Fitting a nanobody to an arginine-studded groove on the bacterial ribonuclease P protein

The target is the protein component of bacterial ribonuclease P, the enzyme that trims the leader from precursor tRNA. The site chosen on it poses a mixed problem. Greasy side chains, prolines and an alanine offer surface that a binder can cover with nonpolar groups, but arginines stand among them, each bringing a positive charge that wants a partner or at least a tolerable neighbor. A binder here has to be oily in some places and charged in others.

Target sequence: MLPKVHRLTNSEDFRRTVRSGQRSVTPTLVLHSAFDGGDDPARFGVTVSKSVGGSVVRHRVARQIRHGILDRLTDVPSGSRWVIRALPAAGAQASGDRASPGTDVQDGIELALRGTGR

The binder is a nanobody, numbered sequentially along the chain shown.

Starting nanobody: QVQLVESGGGLVQAGGSLRLSCTASGRNFEPFVMAWFRQAPGKEREFLATVFWDTGRTYYMDSVKGRFTISRDKGKNTVYLQMDSLKPEDTAVYYCTALDEYDPEPDYWGQGTQVTVSS

Here is the predicted structure of the unmutated complex.
Amino acid sequence: MLPKVHRLTNSEDFRRTVRSGQRSVTPTLVLHSAFDGGDDPARFGVTVSKSVGGSVVRHRVARQIRHGILDRLTDVPSGSRWVIRALPAAGAQASGDRASPGTDVQDGIELALRGTGR
Amino acid sequence: QVQLVESGGGLVQAGGSLRLSCTASGRNFEPFVMAWFRQAPGKEREFLATVFWDTGRTYYMDSVKGRFTISRDKGKNTVYLQMDSLKPEDTAVYYCTALDEYDPEPDYWGQGTQVTVSS
């Protein structure tokens, strides 16, 4: 679980991030990001649809994404909002050594940060 | 409300080819991605390939890479799966699905089309 301070739970903020945010695409995830500025902690929403797999598989995918977020958290700017959506391939890749949701979230964060010139 | 209809399945000898189609009906069909899955008797549904609707970018499982090709025709609201060098282990019901960009649920699924590869 992500710390509560880093959870994006407001549904309007979620929708605004998806609608208006920068899109960064990887083989297993899409990331939407918005960089509002300020001192508030970065906030993350994670969604994993039923297309990814059964309950056990979806939980594994979500855990890998959250772990990848935590590994990069010190690099993520304050005042940012993120929505991370697992793609259909994520379930199949959750147990392999190839591109995985955990690796992809880190790559996706890096791509998004390069897009801001930071 | 969107309906997905798969077609193009059938019986084919090993080494042969089939082209599956999946056509969307309904208003405002604008998916983010479409994907092909299959399910053999007694097995879990298996992901095969994804295509991004806007860009046409693709991703494949290793088991089908080089043999299967996913593509889409935005003008016909259709995704295709070209299956070459078919093997008996490719025998399954093949399903397409579409993911909406904004709503993490629901997924849209077709009814499936049977592919049978005889030795």

At the start, binder residues V33, A35, F37 and F47 lay against the target's P88, with F52 on V25 and L87. In CDR3, E101 formed a salt bridge with the target's R23, while the backbones of D100, E101 and D103 hydrogen-bonded to R85. Both the structures and the verdicts below were computed; nobody has measured this binding.

Round 1. The swap was Y59I, in CDR2, and predicted binding stayed level, so the parent sequence was kept. Y59 had rested on the target's P27 and A89, and I59 covered the same two residues. The likely reason for the tie is that both side chains offer nonpolar surface to a nonpolar patch.

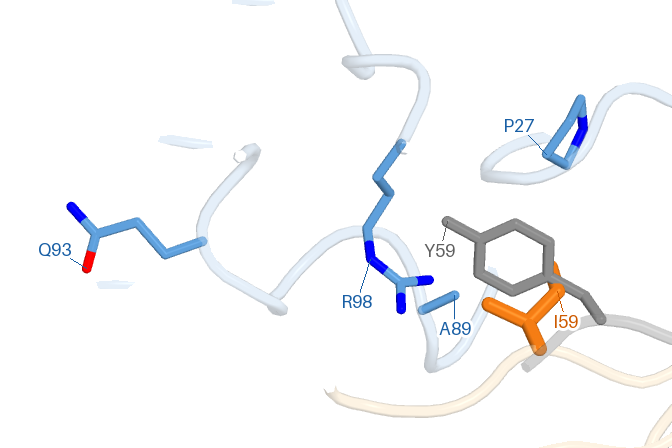
Y59I in CDR2, with the old side chain in gray, the new one in orange and target residues including P27 and A89 in blue. The close-ups each come from a single predicted structure, whose polar contacts are dashed; a bond that most other predictions lack is treated as absent in the text.

Round 2. A35L in CDR1 was paired with Y102F in CDR3. The calculation disfavored the pair, and the parent sequence stood. A35 had sat against the target's P88 and Y102 against V18; neither replacement could be placed with confidence. Leucine's extra bulk may have been hard to fit at 35, but the two swaps were not separated.

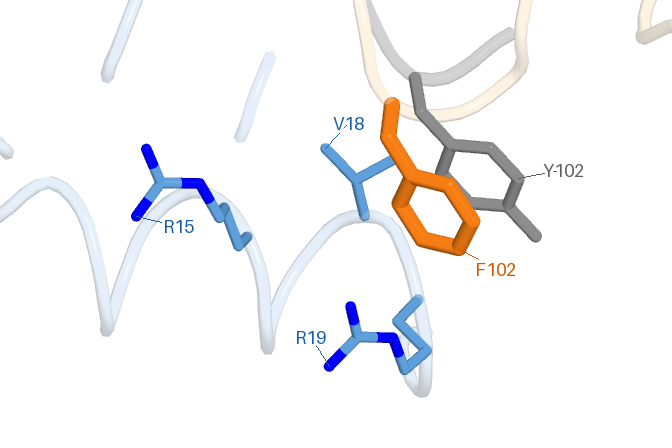
Y102F in CDR3, near the target's R15, V18 and R19.

Round 3. P106T, in CDR3, was favored by the calculation and entered the parent sequence. Neither P106 nor T106 held a steady contact with the target. Around them, P104 gained contact with the target's V18 and R85, while F47 lost A92 and D107 lost its packing against S51. A shift in the loop could account for this, though the contacts do not settle it.

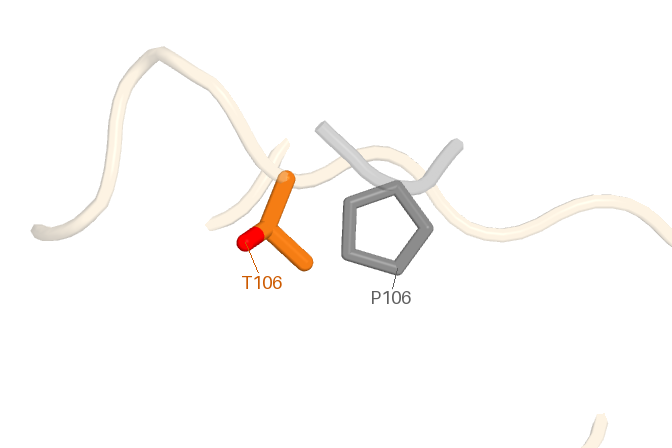
P106T in CDR3, where no target residue is close enough to be drawn.

Round 4. Two swaps came together, F32E in CDR1 and E101P in CDR3; predicted binding was stronger, and both were carried forward. F32 had covered the target's R23, V30 and L87, while E101 had paired with R23. Now E32 made the salt bridge to R23 and still touched V30, leaving P101 with only slight contacts. The acidic partner for R23 had in effect moved from CDR3 to CDR1, but the gain belongs to the pair.

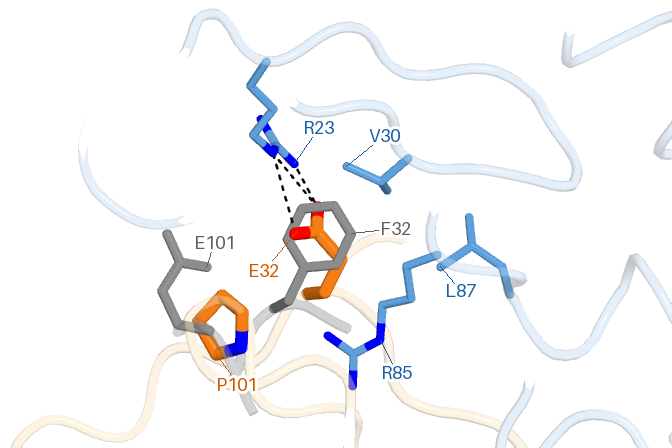
F32E and E101P, near the target's R23, V30, R85 and L87.

Round 5. V33K, in CDR1, made predicted binding far weaker, and the parent sequence was retained. V33 had nestled against the target's L87 and P88, whereas K33 had no reliable placement. A charged lysine is probably a poor match for that nonpolar surface.

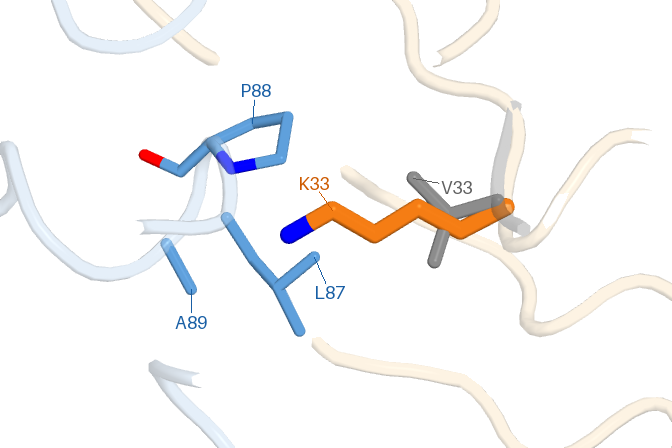
V33K laid onto the earlier design's pose, near the target's L87, P88 and A89.

Round 6. P101R, in CDR3, gave stronger predicted binding and joined the parent sequence. P101 had only grazed the target's V18, H32 and R85. R101 came close to R23, a residue of the same charge, which should not help by itself. The listed contacts do not explain the improvement.

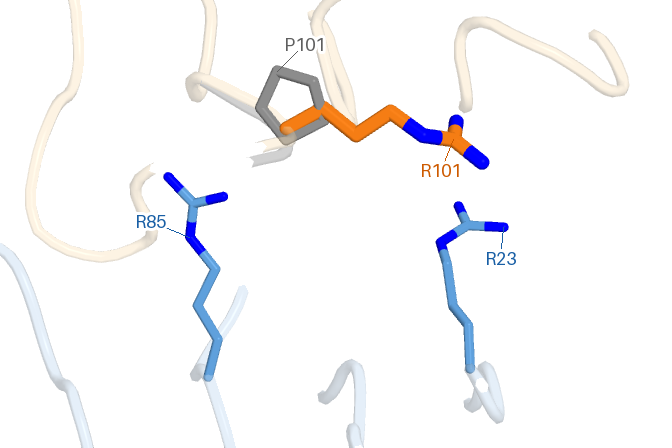
P101R in CDR3, near the target's R23 and R85.

Round 7. With P31L, in CDR1, predicted binding did not move, and the parent sequence was left alone. Residue 31 had no steady target contact before or after. Elsewhere F52 reached P27, E105 reached F14 and the backbone of D103 bonded to R85, while P104 lost T47. Position 31 appears to lie too far from the target to matter much directly.

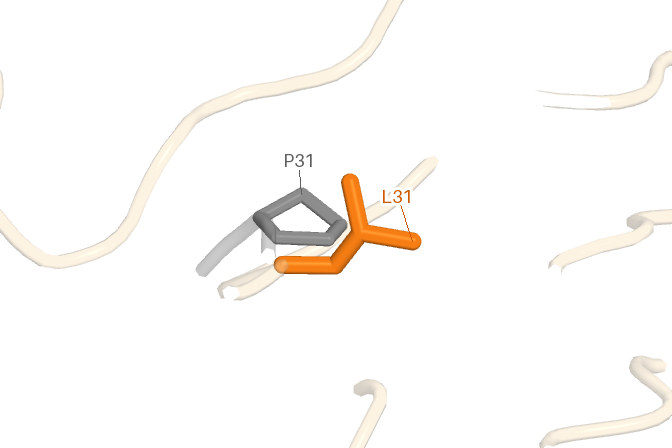
P31L in CDR1, where no target residue is close enough to be drawn.

Round 8. E32P and R101E were tried together, and the calculation disfavored them heavily; neither was kept. E32 had held the salt bridge to the target's R23, but P32 made only faint contacts. E101 sat near R23 without forming a salt bridge of its own. Losing the acidic partner at 32 may explain much of the drop, though this round cannot divide the blame.

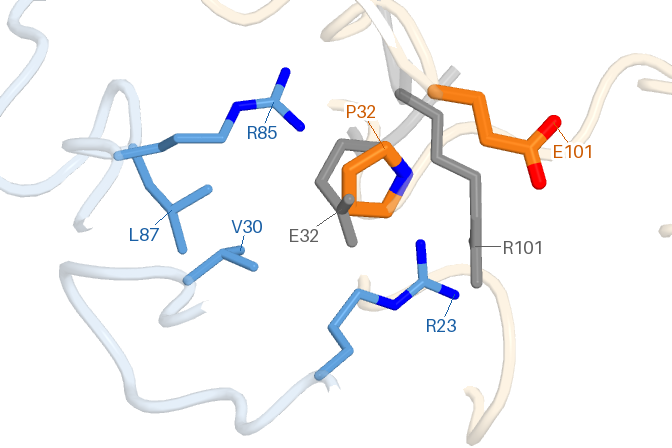
E32P and R101E, near the target's R23, V30, R85 and L87.

Round 9. P104V, in CDR3, left predicted binding about where it was, and the parent sequence did not change. P104 had touched the target's F14, V18, T47 and R85, with a backbone hydrogen bond to R85. V104 kept all of that except T47, and D54 lost its salt bridge with R23. One compact nonpolar residue had replaced another, which probably explains the similar result.

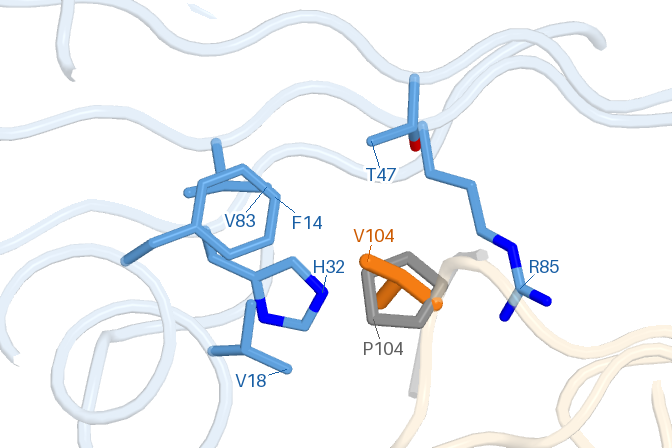
P104V in CDR3, near target residues including F14, V18, T47 and R85.

Round 10. F52W in CDR2 came with R101K in CDR3, and the pair was predicted to bind no better and no worse; the parent sequence stayed. W52 kept F52's contacts with the target's V25 and L87 and added P27. K101, like R101, lay near R23. Each swap preserved the character of its position, aromatic at 52 and positive at 101, which may be why little changed.

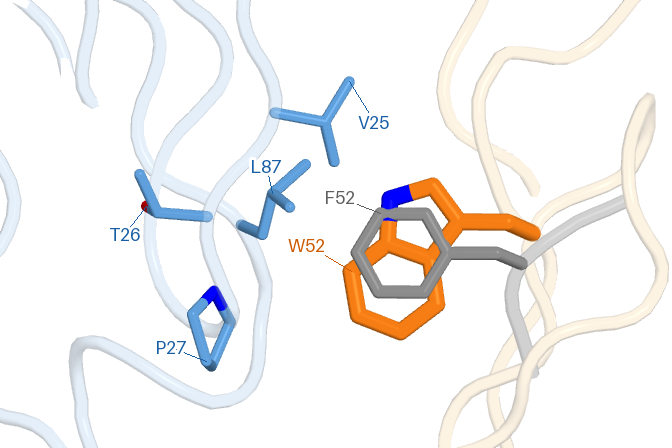
F52W in CDR2, near the target's V25, T26, P27 and L87.

Round 11. The CDR3 swaps R101E and Y102F, made together, sharply weakened predicted binding and were dropped. E101 only skimmed the target's V18 and R85, again without a salt bridge to R23. F102 leaned on R19, where Y102 had lightly touched V18 and R19. Binder residues Y60 and D62 also lost their links to R98. The contacts do not show which swap did the harm.

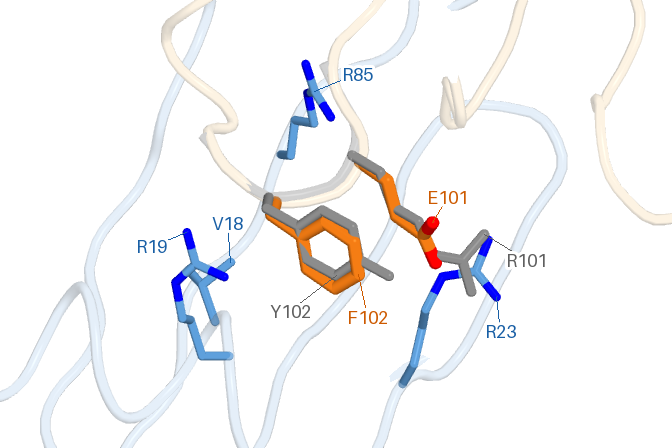
R101E and Y102F in CDR3, near the target's V18, R19, R23 and R85.

Round 12. R101V, this time alone, was also predicted to bind far more weakly, so R101 remained in the parent sequence. V101 packed against the target's R23 and even gained a backbone hydrogen bond to R85. D54 lost its salt bridge with R23 and P104 lost T47, but similar losses had accompanied level results. The positive charge at 101 seems to matter for a reason these contacts do not reveal.

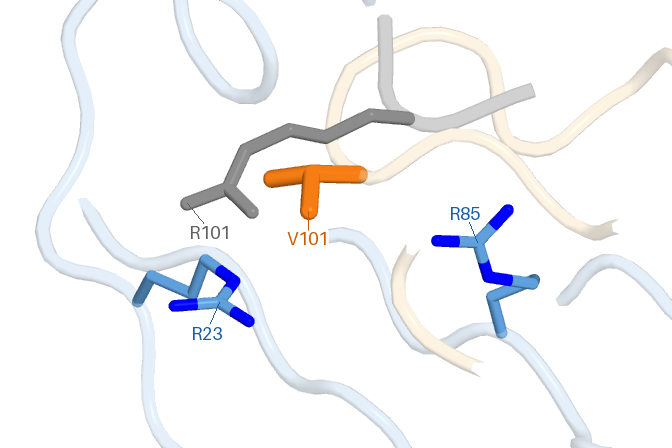
R101V in CDR3, near the target's R23 and R85.

Round 13. D100Y and P104Q, both in CDR3, were disfavored as a pair, and the parent sequence held. Y100 kept the backbone hydrogen bond to the target's R85. Q104 still lay on F14, V18 and R85 but lost T47 and its own backbone bond to R85. A polar amide may suit the greasy F14 and V18 less well, though D100Y could share the blame.

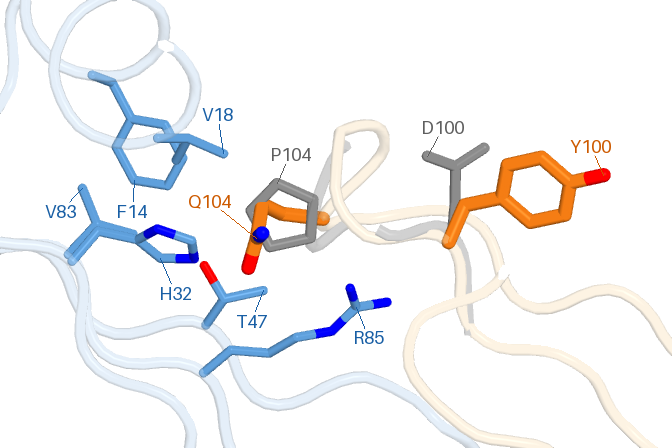
P104Q and D100Y in CDR3, near target residues including F14, V18, T47 and R85.

Round 14. Y59R in CDR2 and P104D in CDR3 together made predicted binding much weaker, and both were set aside. Y59 had rested on the target's P27, and P104 on F14, V18, T47 and R85. Neither new side chain settled into a dependable position. Charged groups probably sit poorly on these largely nonpolar patches, but the pair was not split.

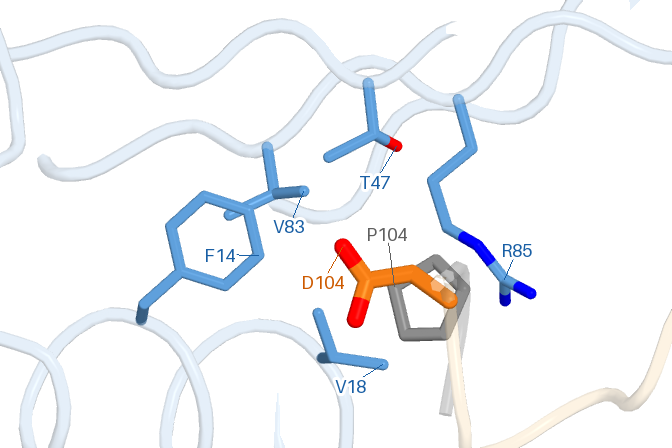
P104D in CDR3, near the target's F14, V18, T47, V83 and R85.

Round 15. Y102D, in CDR3, brought no real change in predicted binding, and Y102 was kept. Y102 had brushed the target's V18 and R19; D102 brushed only V18. With so little contact to lose, the position may simply have little influence.

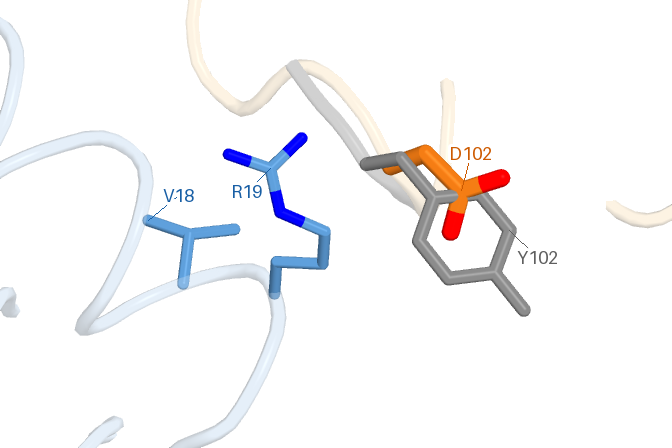
Y102D in CDR3, near the target's V18 and R19.

Round 16. E32Y, in CDR1, was strongly disfavored by the calculation, and E32 stayed. Y32 still packed on the target's R23 and V30, but the salt bridge to R23 was gone. The backbone bonds from Y60 to R98 and from T106 to R85 were lost too. Tyrosine can cover an arginine but cannot offer it a full negative charge, which is the likeliest reason for the fall.

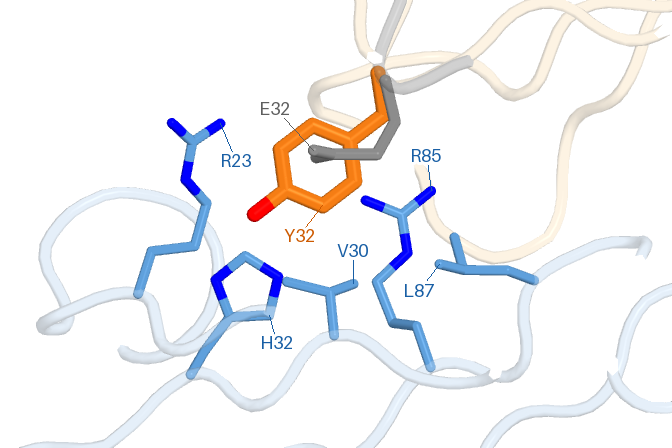
E32Y in CDR1, near target residues including R23, V30 and R85.

Round 17. Y59I and P104V were combined, and predicted binding was stronger, so both entered the sequence. I59 rested on the target's P27 and A89, where Y59 had reached only P27. V104 kept F14, V18, R85 and the backbone bond to R85, and F52 gained P27. P104V alone had been level in this same background, and Y59I alone had been level in the starting one. The benefit may therefore depend on the combination.

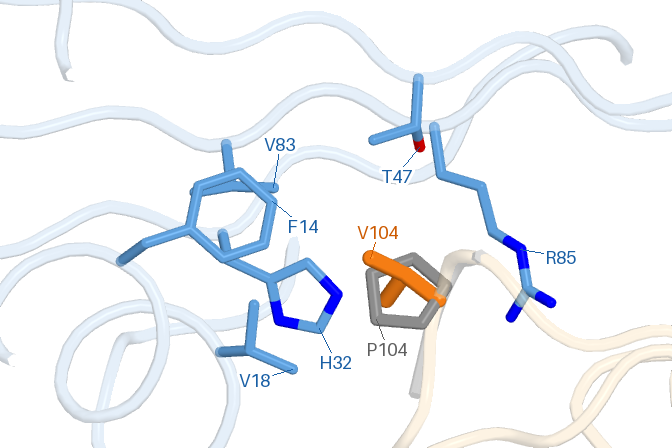
P104V in CDR3, near target residues including F14, V18, T47 and R85.

This last sequence is the overall best, with predicted binding far stronger than at the start.

Final nanobody: QVQLVESGGGLVQAGGSLRLSCTASGRNFEPEVMAWFRQAPGKEREFLATVFWDTGRTIYMDSVKGRFTISRDKGKNTVYLQMDSLKPEDTAVYYCTALDRYDVETDYWGQGTQVTVSS

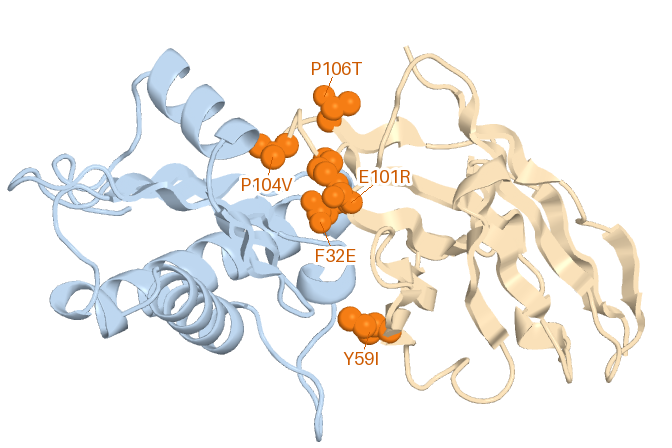
The whole final complex, with the target in pale blue, the nanobody in pale orange and the side chains that differ from the start as orange spheres.

The predictions favor a binder that treats this site as two neighboring problems. Against the target's L87, P88 and A89, they favor nonpolar side chains. V33 belongs there, and lysine in its place was heavily penalized. A35 also faces P88; a larger leucine fared badly, but only alongside another swap. At 52 an aromatic ring looks suitable, since tryptophan, tested with R101K, cost nothing.

The second problem is R23. The clearest lesson is an acid at position 32, because E32Y, tested alone, kept the packing, lost the salt bridge and fell far behind. An acid at 101 is not an equivalent substitute: in the later background, both pairs containing R101E did badly. Position 101 instead favors a positive side chain. Arginine beat proline and valine in single swaps, and lysine held level alongside F52W, although the reason remains unclear.

Positions 59 and 104 favor uncharged residues with nonpolar surface, isoleucine and valine working best together. Charge at both was strongly disfavored, and glutamine at 104 also did poorly, though always in company with another swap. Backbone hydrogen bonds to R85 from CDR3 recur in the final model and are worth preserving. T106 helped without touching the target steadily, while 31 and 102 tolerated the single swaps tried. The main things to avoid are a charge pressed against the L87 and P88 surface and the loss of R23's acidic partner at 32.